The target is a transposase zinc-ribbon domain-containing protein from Flavobacteriales.

Target sequence: MIKSDFKSIEEVLKAYPNEQACIEHLEQIRWNGDIKSPFDSSSKVYRCKNNRYRCKNTGKYFNVKTNTIFDNTKLGLQKWFVALYIVDSKQHISSLQLSRDIGITQKSAWLMLQRIRKCFGIESNLSS

Starting nanobody, numbered sequentially: QVQLVESGGGLVQAGGSLRLSCAASGSSKLILRMGWYRQAPGKQRELVAAIMPKSPPNYADSVKGRFTLSRDNAKNTVYLQMNSLKPEDTAVYYCNVNSLITYWGQGTQVTVSS

Predicted structure:
């Protein structure tokens, strides 16, 4: 089955209206109900508060963002989802324009673009 | 849009091997996750293996050690190498690709005879 892509930022925001919706999407695509520790995939995992988990064998805590481009980010996942949509849907975008589009500092937008481009191998896309 | 083309299924004897492939095409899409699900008759679809960027592949316990998920970056294709196949692995295998939207392949039949 082929679904249509989002056609606007507004459609992304309707599909992912808050942080919990974004977390649920990532948990669904990463684990589909079978949560695996990124530190030891054979370990038992304990569910903790605030969408956190603990790996029994290593004692380390994690969440759905651990070992992904979202790892240790202070930015909300909704802003990341909008940024991914913008970078994926088009033409080159500068850090200045991204910062205006999603309402973050230009420095944060620049760092976000660097992570997206490095992670997905988009080396010919220039940013300002 | 992302279009998925699956190949590599078929009939094989127990103990044999198959290699499934799934090519994602369309514009350069930022794909958060690529992987495979399977569904045997009368059973629910289950995750087989998946990979997200910067993470090691994630496998179902029932296939760990026998199946290997890999990616060919030049072709935007993922492969599922299935070794030591068992009759219990008989199912339709679906390529599954996730961005902010979920895409499914048409499915490819894998049949493992005793």
């Amino acid at each position: 089955m082929i679904k249509s892509d989002f056609k606007s930022i507004e459609e992304v925001l309707k599909a992912y209206p808050n942080e919990q919706a974004c977390i649920e999407h990532l948990e669904q695509i990463r684990w589909n109900g079978d949560i695996k520790s990124p530190f030891d995939s054979s370990s038992k995992v304990y569910r903790c508060k605030n969408n956190r988990y603990r790996c029994k064998n290593t004692g380390k805590y994690f969440n759905v963002k651990t070992n992904t481009i979202f790892d240790n980010t202070k930015l909300g996942l909704q802003k990341w989802f909008v940024a991914l949509y913008i970078v994926d849907s088009k033409q080159h975008i500068s850090s200045l324009q991204l910062s205006r589009d999603i309402g973050i500092t230009q420095k944060s937008a620049w760092l976000m673009l660097q992570r997206i481009r490095k992670c997905f191998g988009i080396e010919s896309n220039l940013s300002s | 849009q992302v279009q998925l083309v699956e190949s590599g299924g078929g009939l094989v004897q127990a103990g044999g091997s198959l290699r499934l492939s799934c090519a994602a095409s369309g514009s350069s899409k930022l794909i958060l996750r690529m992987g495979w699900y399977r569904q045997a008759p009368g059973k629910q679809r289950e995750l087989v293996a998946a990979i997200m960027p910067k993470s090691p592949p994630n496998y179902a316990d029932s296939v760990k050690g026998r199946f290997t998920l890999s990616r060919d970056n030049a072709k935007n294709t993922v492969y599922l190498q299935m070794n030591s196949l068992k009759p219990e692995d008989t199912a339709v295998y679906y390529c599954n690709v996730n961005s902010l939207i979920t895409y499914w392949g048409q499915g490819t039949q894998v049949t493992v005879s005793s």

All structures and binding outcomes here are predicted, not measured.

## Variant 1

Binder P53 rests against target C119 and F120, Y59 grazes target K36, and S99's backbone hydrogen-bonds to target H25. Should we worry that P53E, Y59N and S99I might spoil binding?

Result: Yes, binding is predicted to worsen, so the start remains the working design.

E53 reaches target T68 and I69 but leaves F120, N59 makes no steady contact, and I99 keeps the backbone bond. A charge may suit the greasy patch near 53 poorly.

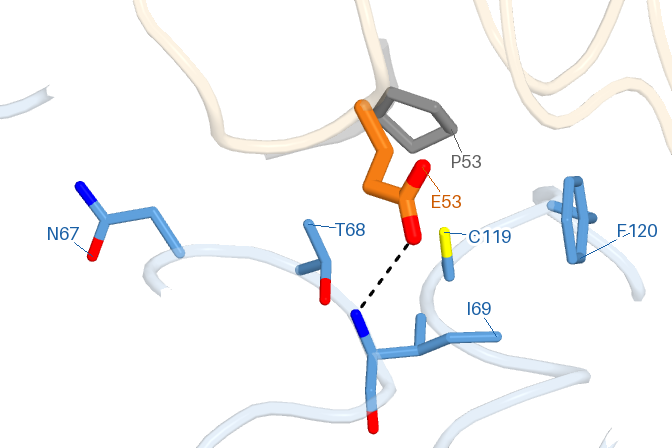
P53E near target T68, I69, C119 and F120, with the old side chain gray, the new orange and target residues blue. Only one of the repeated predictions is pictured each time, with dashes for its possible hydrogen bonds; the discussion ignores those that don't recur across predictions.

## Variant 2

Binder S28 brushes target D88, and I101 lies against target K3, D5 and F6. Should S28M with I101L bind worse than the working design?

Result: Yes, worse in the prediction.

M28 stays peripheral and L101 loses K3. Elsewhere, binder Y37 loses its hydrogen bond to target N32, and binder K54 approaches target R115. That like-charge pairing may contribute.

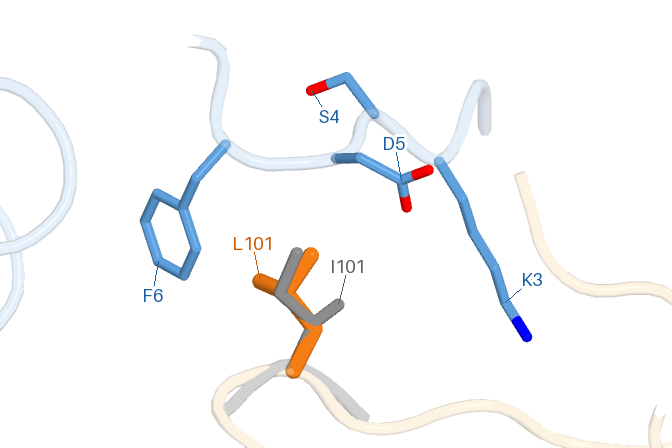
I101L beside target K3, D5 and F6.

## Variant 3

Binder S55 hydrogen-bonds to target N67's backbone, and Y103 to target D5. Does S55L with Y103K help, hurt or do nothing?

Result: It is predicted to help, and becomes the working design.

L55 leans on N67, K103 meets target I2, and binder L100 gains target V12. Nonpolar contact may outweigh the lost hydrogen bonds, which are often worth little when exposed to water.

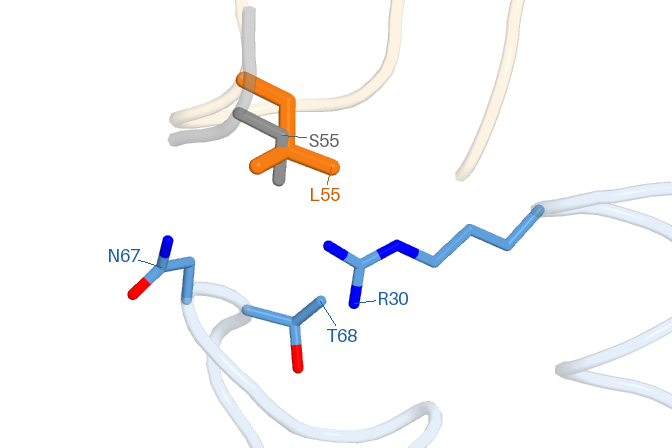
S55L near target R30, N67 and T68.

## Variant 4

Binder L30 nestles among target L84, V87, D88 and F120, and L32 touches target I29. Binder L100 sits among target F6, V12, F81 and Y85. If we introduce L30S, L32E and L100E, does binding go down?

Result: Yes, predicted binding drops sharply.

No reliable complex emerges. Polar or charged side chains probably cannot substitute for leucines on these largely hydrophobic surfaces.

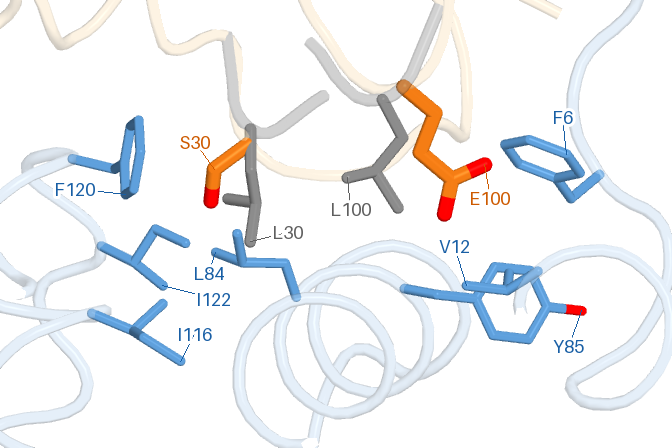
L100E and L30S laid onto the earlier pose, near target F6, V12, L84, Y85 and F120.

## Variant 5

Binder I31 skims target F120, K54 skims target N67, T68 and I69, and T102 skims target I2 and K3. Is binding preserved, improved or reduced by I31L, K54I and T102S?

Result: Reduced, according to the model.

I54 settles against target I69 and C119, while L31 and S102 stay marginal. These contacts do not explain the decline.

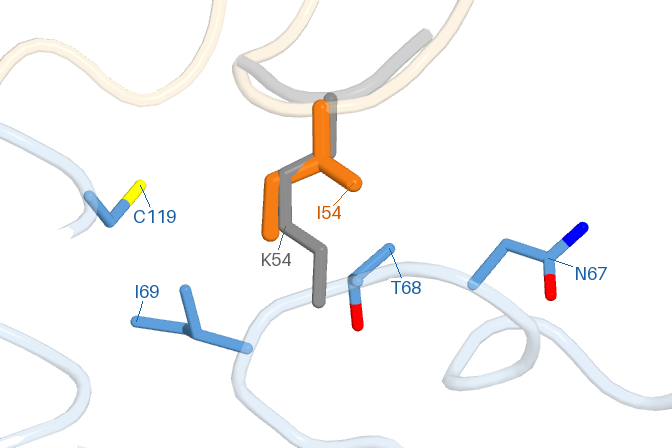
K54I near target N67, T68, I69 and C119.

## Variant 6

Binder P53 now touches target C119, while K54 and T102 remain at the fringe. Is there reason to fear P53L, K54I and T102S together?

Result: Yes, predicted binding is far worse.

The nanobody docks differently, with L53 at target H25 and I29, and I54 at target Y16, H25 and F81. Adjacent greasy residues may draw CDR2 toward the site CDR3 held.

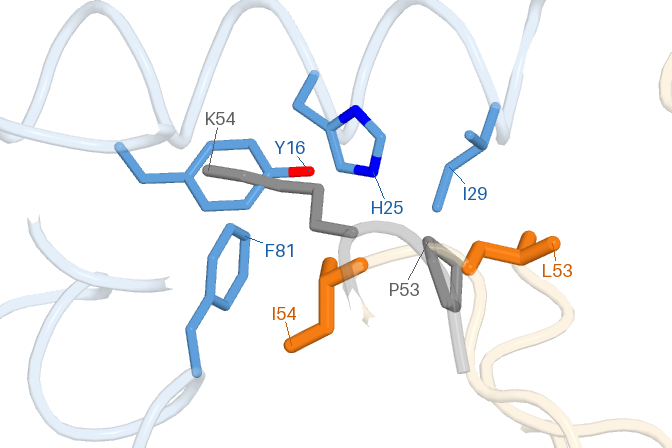
K54I and P53L near target Y16, H25, I29 and F81, with the old binder laid onto the new pose.

## Variant 7

Binder S28 borders target D88, L32 touches target I29, and S99's backbone bonds to target H25. Would S28D, L32V and S99K rank below the working design?

Result: Yes, far below in predicted binding.

The model finds no trustworthy placement. D28 might repel D88, and the shorter V32 might cover I29 poorly.

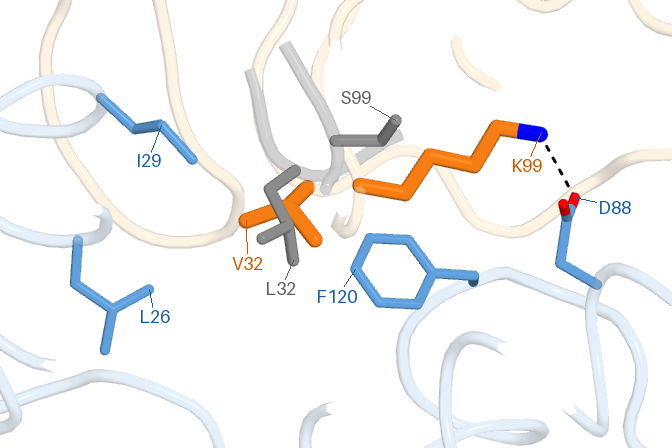
L32V and S99K near target L26, I29, D88 and F120.

## Variant 8

Binder R33 touches target I29 and hydrogen-bonds to its backbone, M52 contacts target R30, and I101 contacts target K3, D5 and F6. How would you rate R33T, M52F and I101L: helpful, harmful or neutral?

Result: Helpful in the prediction, so all three join the working design.

T33 still touches I29, F52 meets target T68, and L101 keeps D5 and F6. Binder D61 forms a salt bridge with target K36. Since I101L also appeared in the weaker variant 2, the gain may come from a better fit at 33 and 52.

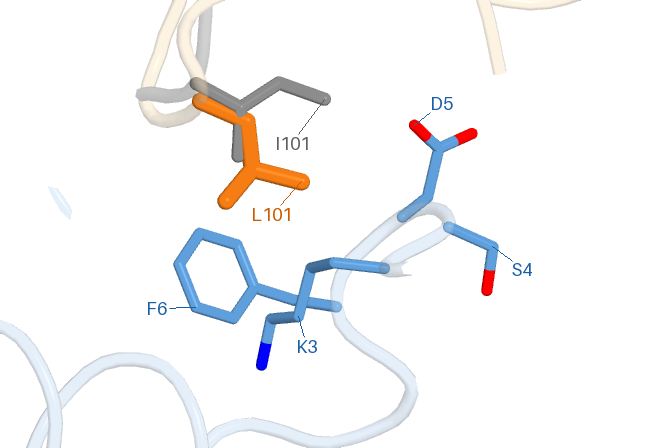
I101L with target K3, S4, D5 and F6.

## Variant 9

Binder L55 lies on target N67, and N98 on target I29. Does binding fall with L55K and N98D?

Result: Yes, it is predicted to fall steeply.

K55 adds target T68 and D98 hydrogen-bonds to target H25, but binder S99 loses its backbone bond to H25. A charge beside nonpolar I29 may be costly.

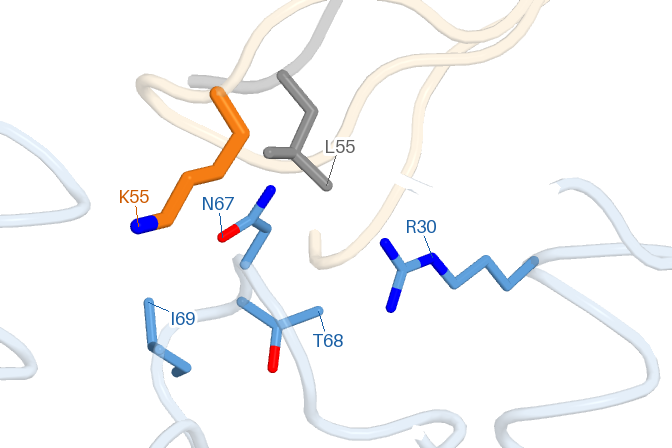
L55K near target R30, N67, T68 and I69.

## Variant 10

Binder S99 and L100 make backbone hydrogen bonds to target H25 and Y16 respectively, with L100 in the pocket of target F6, V12, F81 and Y85. Do S99A and L100I preserve, improve or reduce binding?

Result: They greatly reduce predicted binding.

Both keep their partners, so the contacts offer no explanation. Isoleucine branches closer to the backbone than leucine and may fit less comfortably.

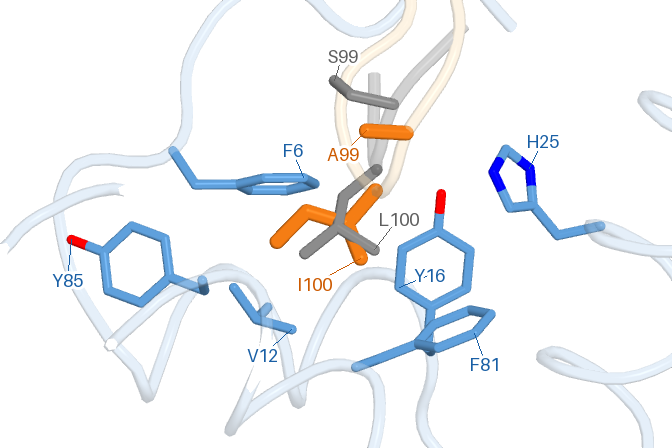
L100I and S99A among target F6, V12, Y16, H25, F81 and Y85.

## Variant 11

Binder S27 lightly touches target D5 and D88, T102 grazes target H25, and K103 grazes target K3 and S4. Should S27H, T102M and K103E concern us?

Result: Yes, binding is expected to weaken.

M102 gains target Q28, while H27 and E103 stay peripheral. Glutamate may be unwelcome near target D5, though no direct clash appears.

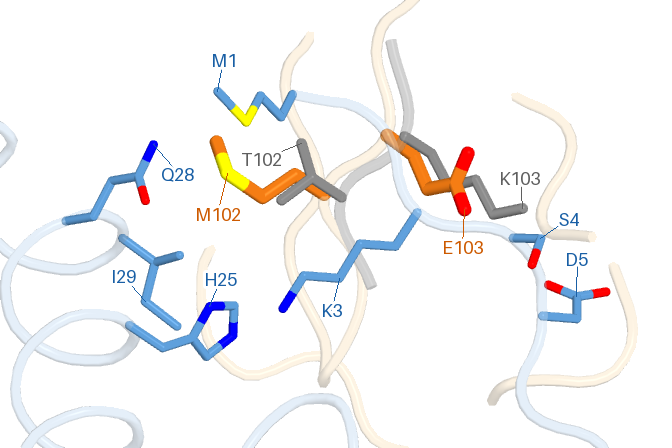
T102M and K103E near target K3, D5, H25 and Q28.

## Variant 12

Binder I31 brushes target F120, L32 covers target I29, and K103 is near target K3 and S4. Should I31Y, L32G and K103R bind worse than the working design?

Result: Yes, much worse by prediction.

No dependable binding mode appears. Glycine strips away the side chain covering I29, a likely cost, as every variant replacing L32 has fared similarly.

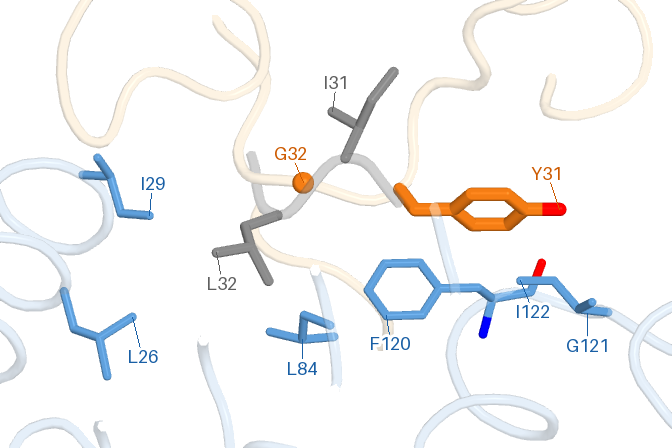
I31Y and L32G laid onto the earlier pose, near target L26, I29, L84 and F120.

## Variant 13

Binder L55 contacts target N67, and N98 contacts target I29. Does L55N with N98I help, hurt or change nothing?

Result: It is predicted to hurt badly.

The complex cannot be placed with confidence. Branched I98 may crowd I29, or N55 may sacrifice useful nonpolar contact.

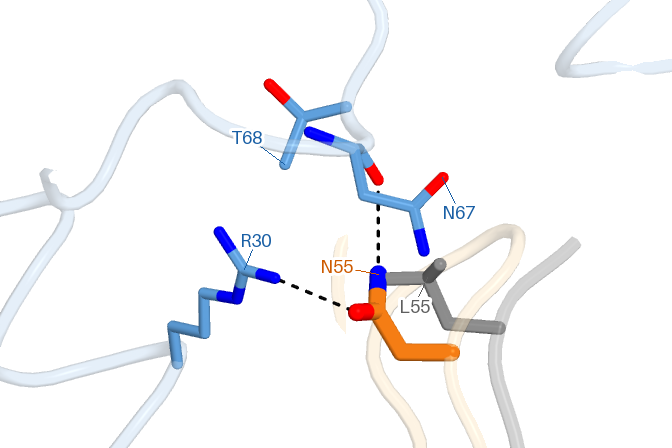
L55N beside target R30, N67 and T68.

## Variant 14

Binder S28 now hydrogen-bonds to target D88, P53 touches target C119, and N98 touches target I29. If we make S28T, P53L and N98A, does binding drop?

Result: No, predicted binding rises, and this becomes the working design.

T28 only grazes D88, but L53 spans target T68, C119 and F120. A98 stays on I29, and binder T33 and F52 add contacts there. Small alanine may allow a closer fit. Unlike in variant 6, L53 has K54 beside it, so its value probably depends on context.

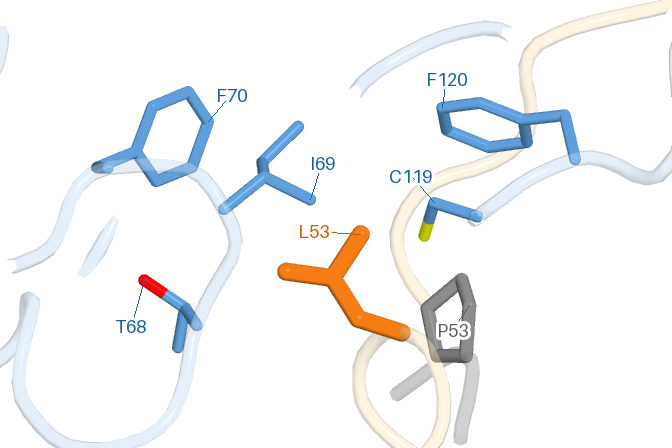
P53L near target T68, I69, C119 and F120.

## Variant 15

Binder T33 touches and hydrogen-bonds to target I29, L100 fills the aromatic pocket, and T102 skims target H25 and I29. After T33W, L100D and T102S, is binding preserved, improved or reduced?

Result: Severely reduced, in the model.

No convincing arrangement is found. Burying aspartate is probably expensive, and tryptophan may be too bulky beside I29.

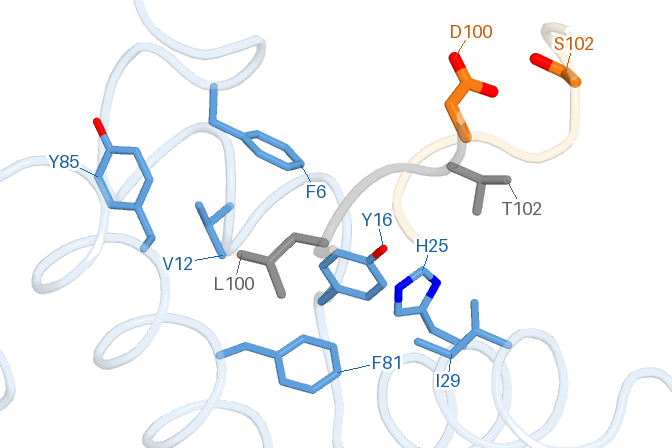
L100D and T102S laid onto the earlier pose, near target F6, V12, H25, F81 and Y85.

## Variant 16

Binder T28 borders target D88, L30 bonds to D88 through its backbone, and S99 does likewise to target H25. Might T28D, L30Y and S99Y wreck binding?

Result: Yes, predicted binding worsens greatly.

D28 lies near target D5 and D88, and Y99 also presses on D88. Y30 reaches target I116 and I122 but loses target L84 and the backbone bond. Repulsion and crowding are plausible causes.

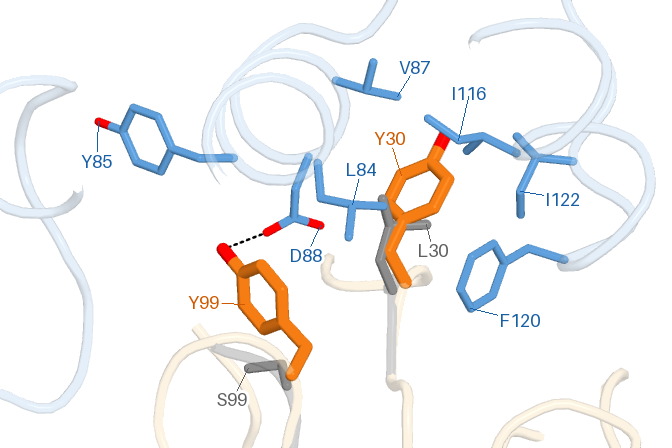
L30Y and S99Y near target L84, V87, D88, I116 and F120.

## What the target wants

The best design is variant 14, carrying S28T, R33T, M52F, P53L, S55L, N98A, I101L and Y103K. It is predicted to bind far better than the start, with a confidently modelled interface.

Final sequence: QVQLVESGGGLVQAGGSLRLSCAASGSTKLILTMGWYRQAPGKQRELVAAIFLKLPPNYADSVKGRFTLSRDNAKNTVYLQMNSLKPEDTAVYYCNVASLLTKWGQGTQVTVSS

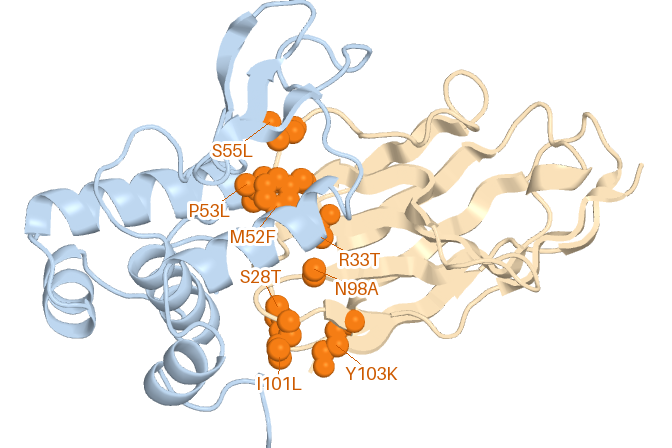
The final complex, with the target pale blue, the binder pale orange and changed side chains as orange spheres.

Because replacements always came in groups, individual preferences are inferences. The predictions favor leucine at binder 100, in the pocket of target F6, V12, F81 and Y85, and at binder 30, against target L84, V87 and F120. They favor keeping the backbone hydrogen bonds from binder L30, S99 and L100 to target D88, H25 and Y16.

Around target I29, they favor binder L32 and F52 with small side chains at 33 and 98. Binder L53 and L55 provide nonpolar cover for target C119, F120, T68 and N67, with K54 kept between them.

The predictions disfavor charges at binder 32, 98 and 100, aspartate at 28 near target D88, and added bulk at 30 and 99. Even the subtle pairing of S99A and L100I fares badly, so that stretch of CDR3 looks best left alone.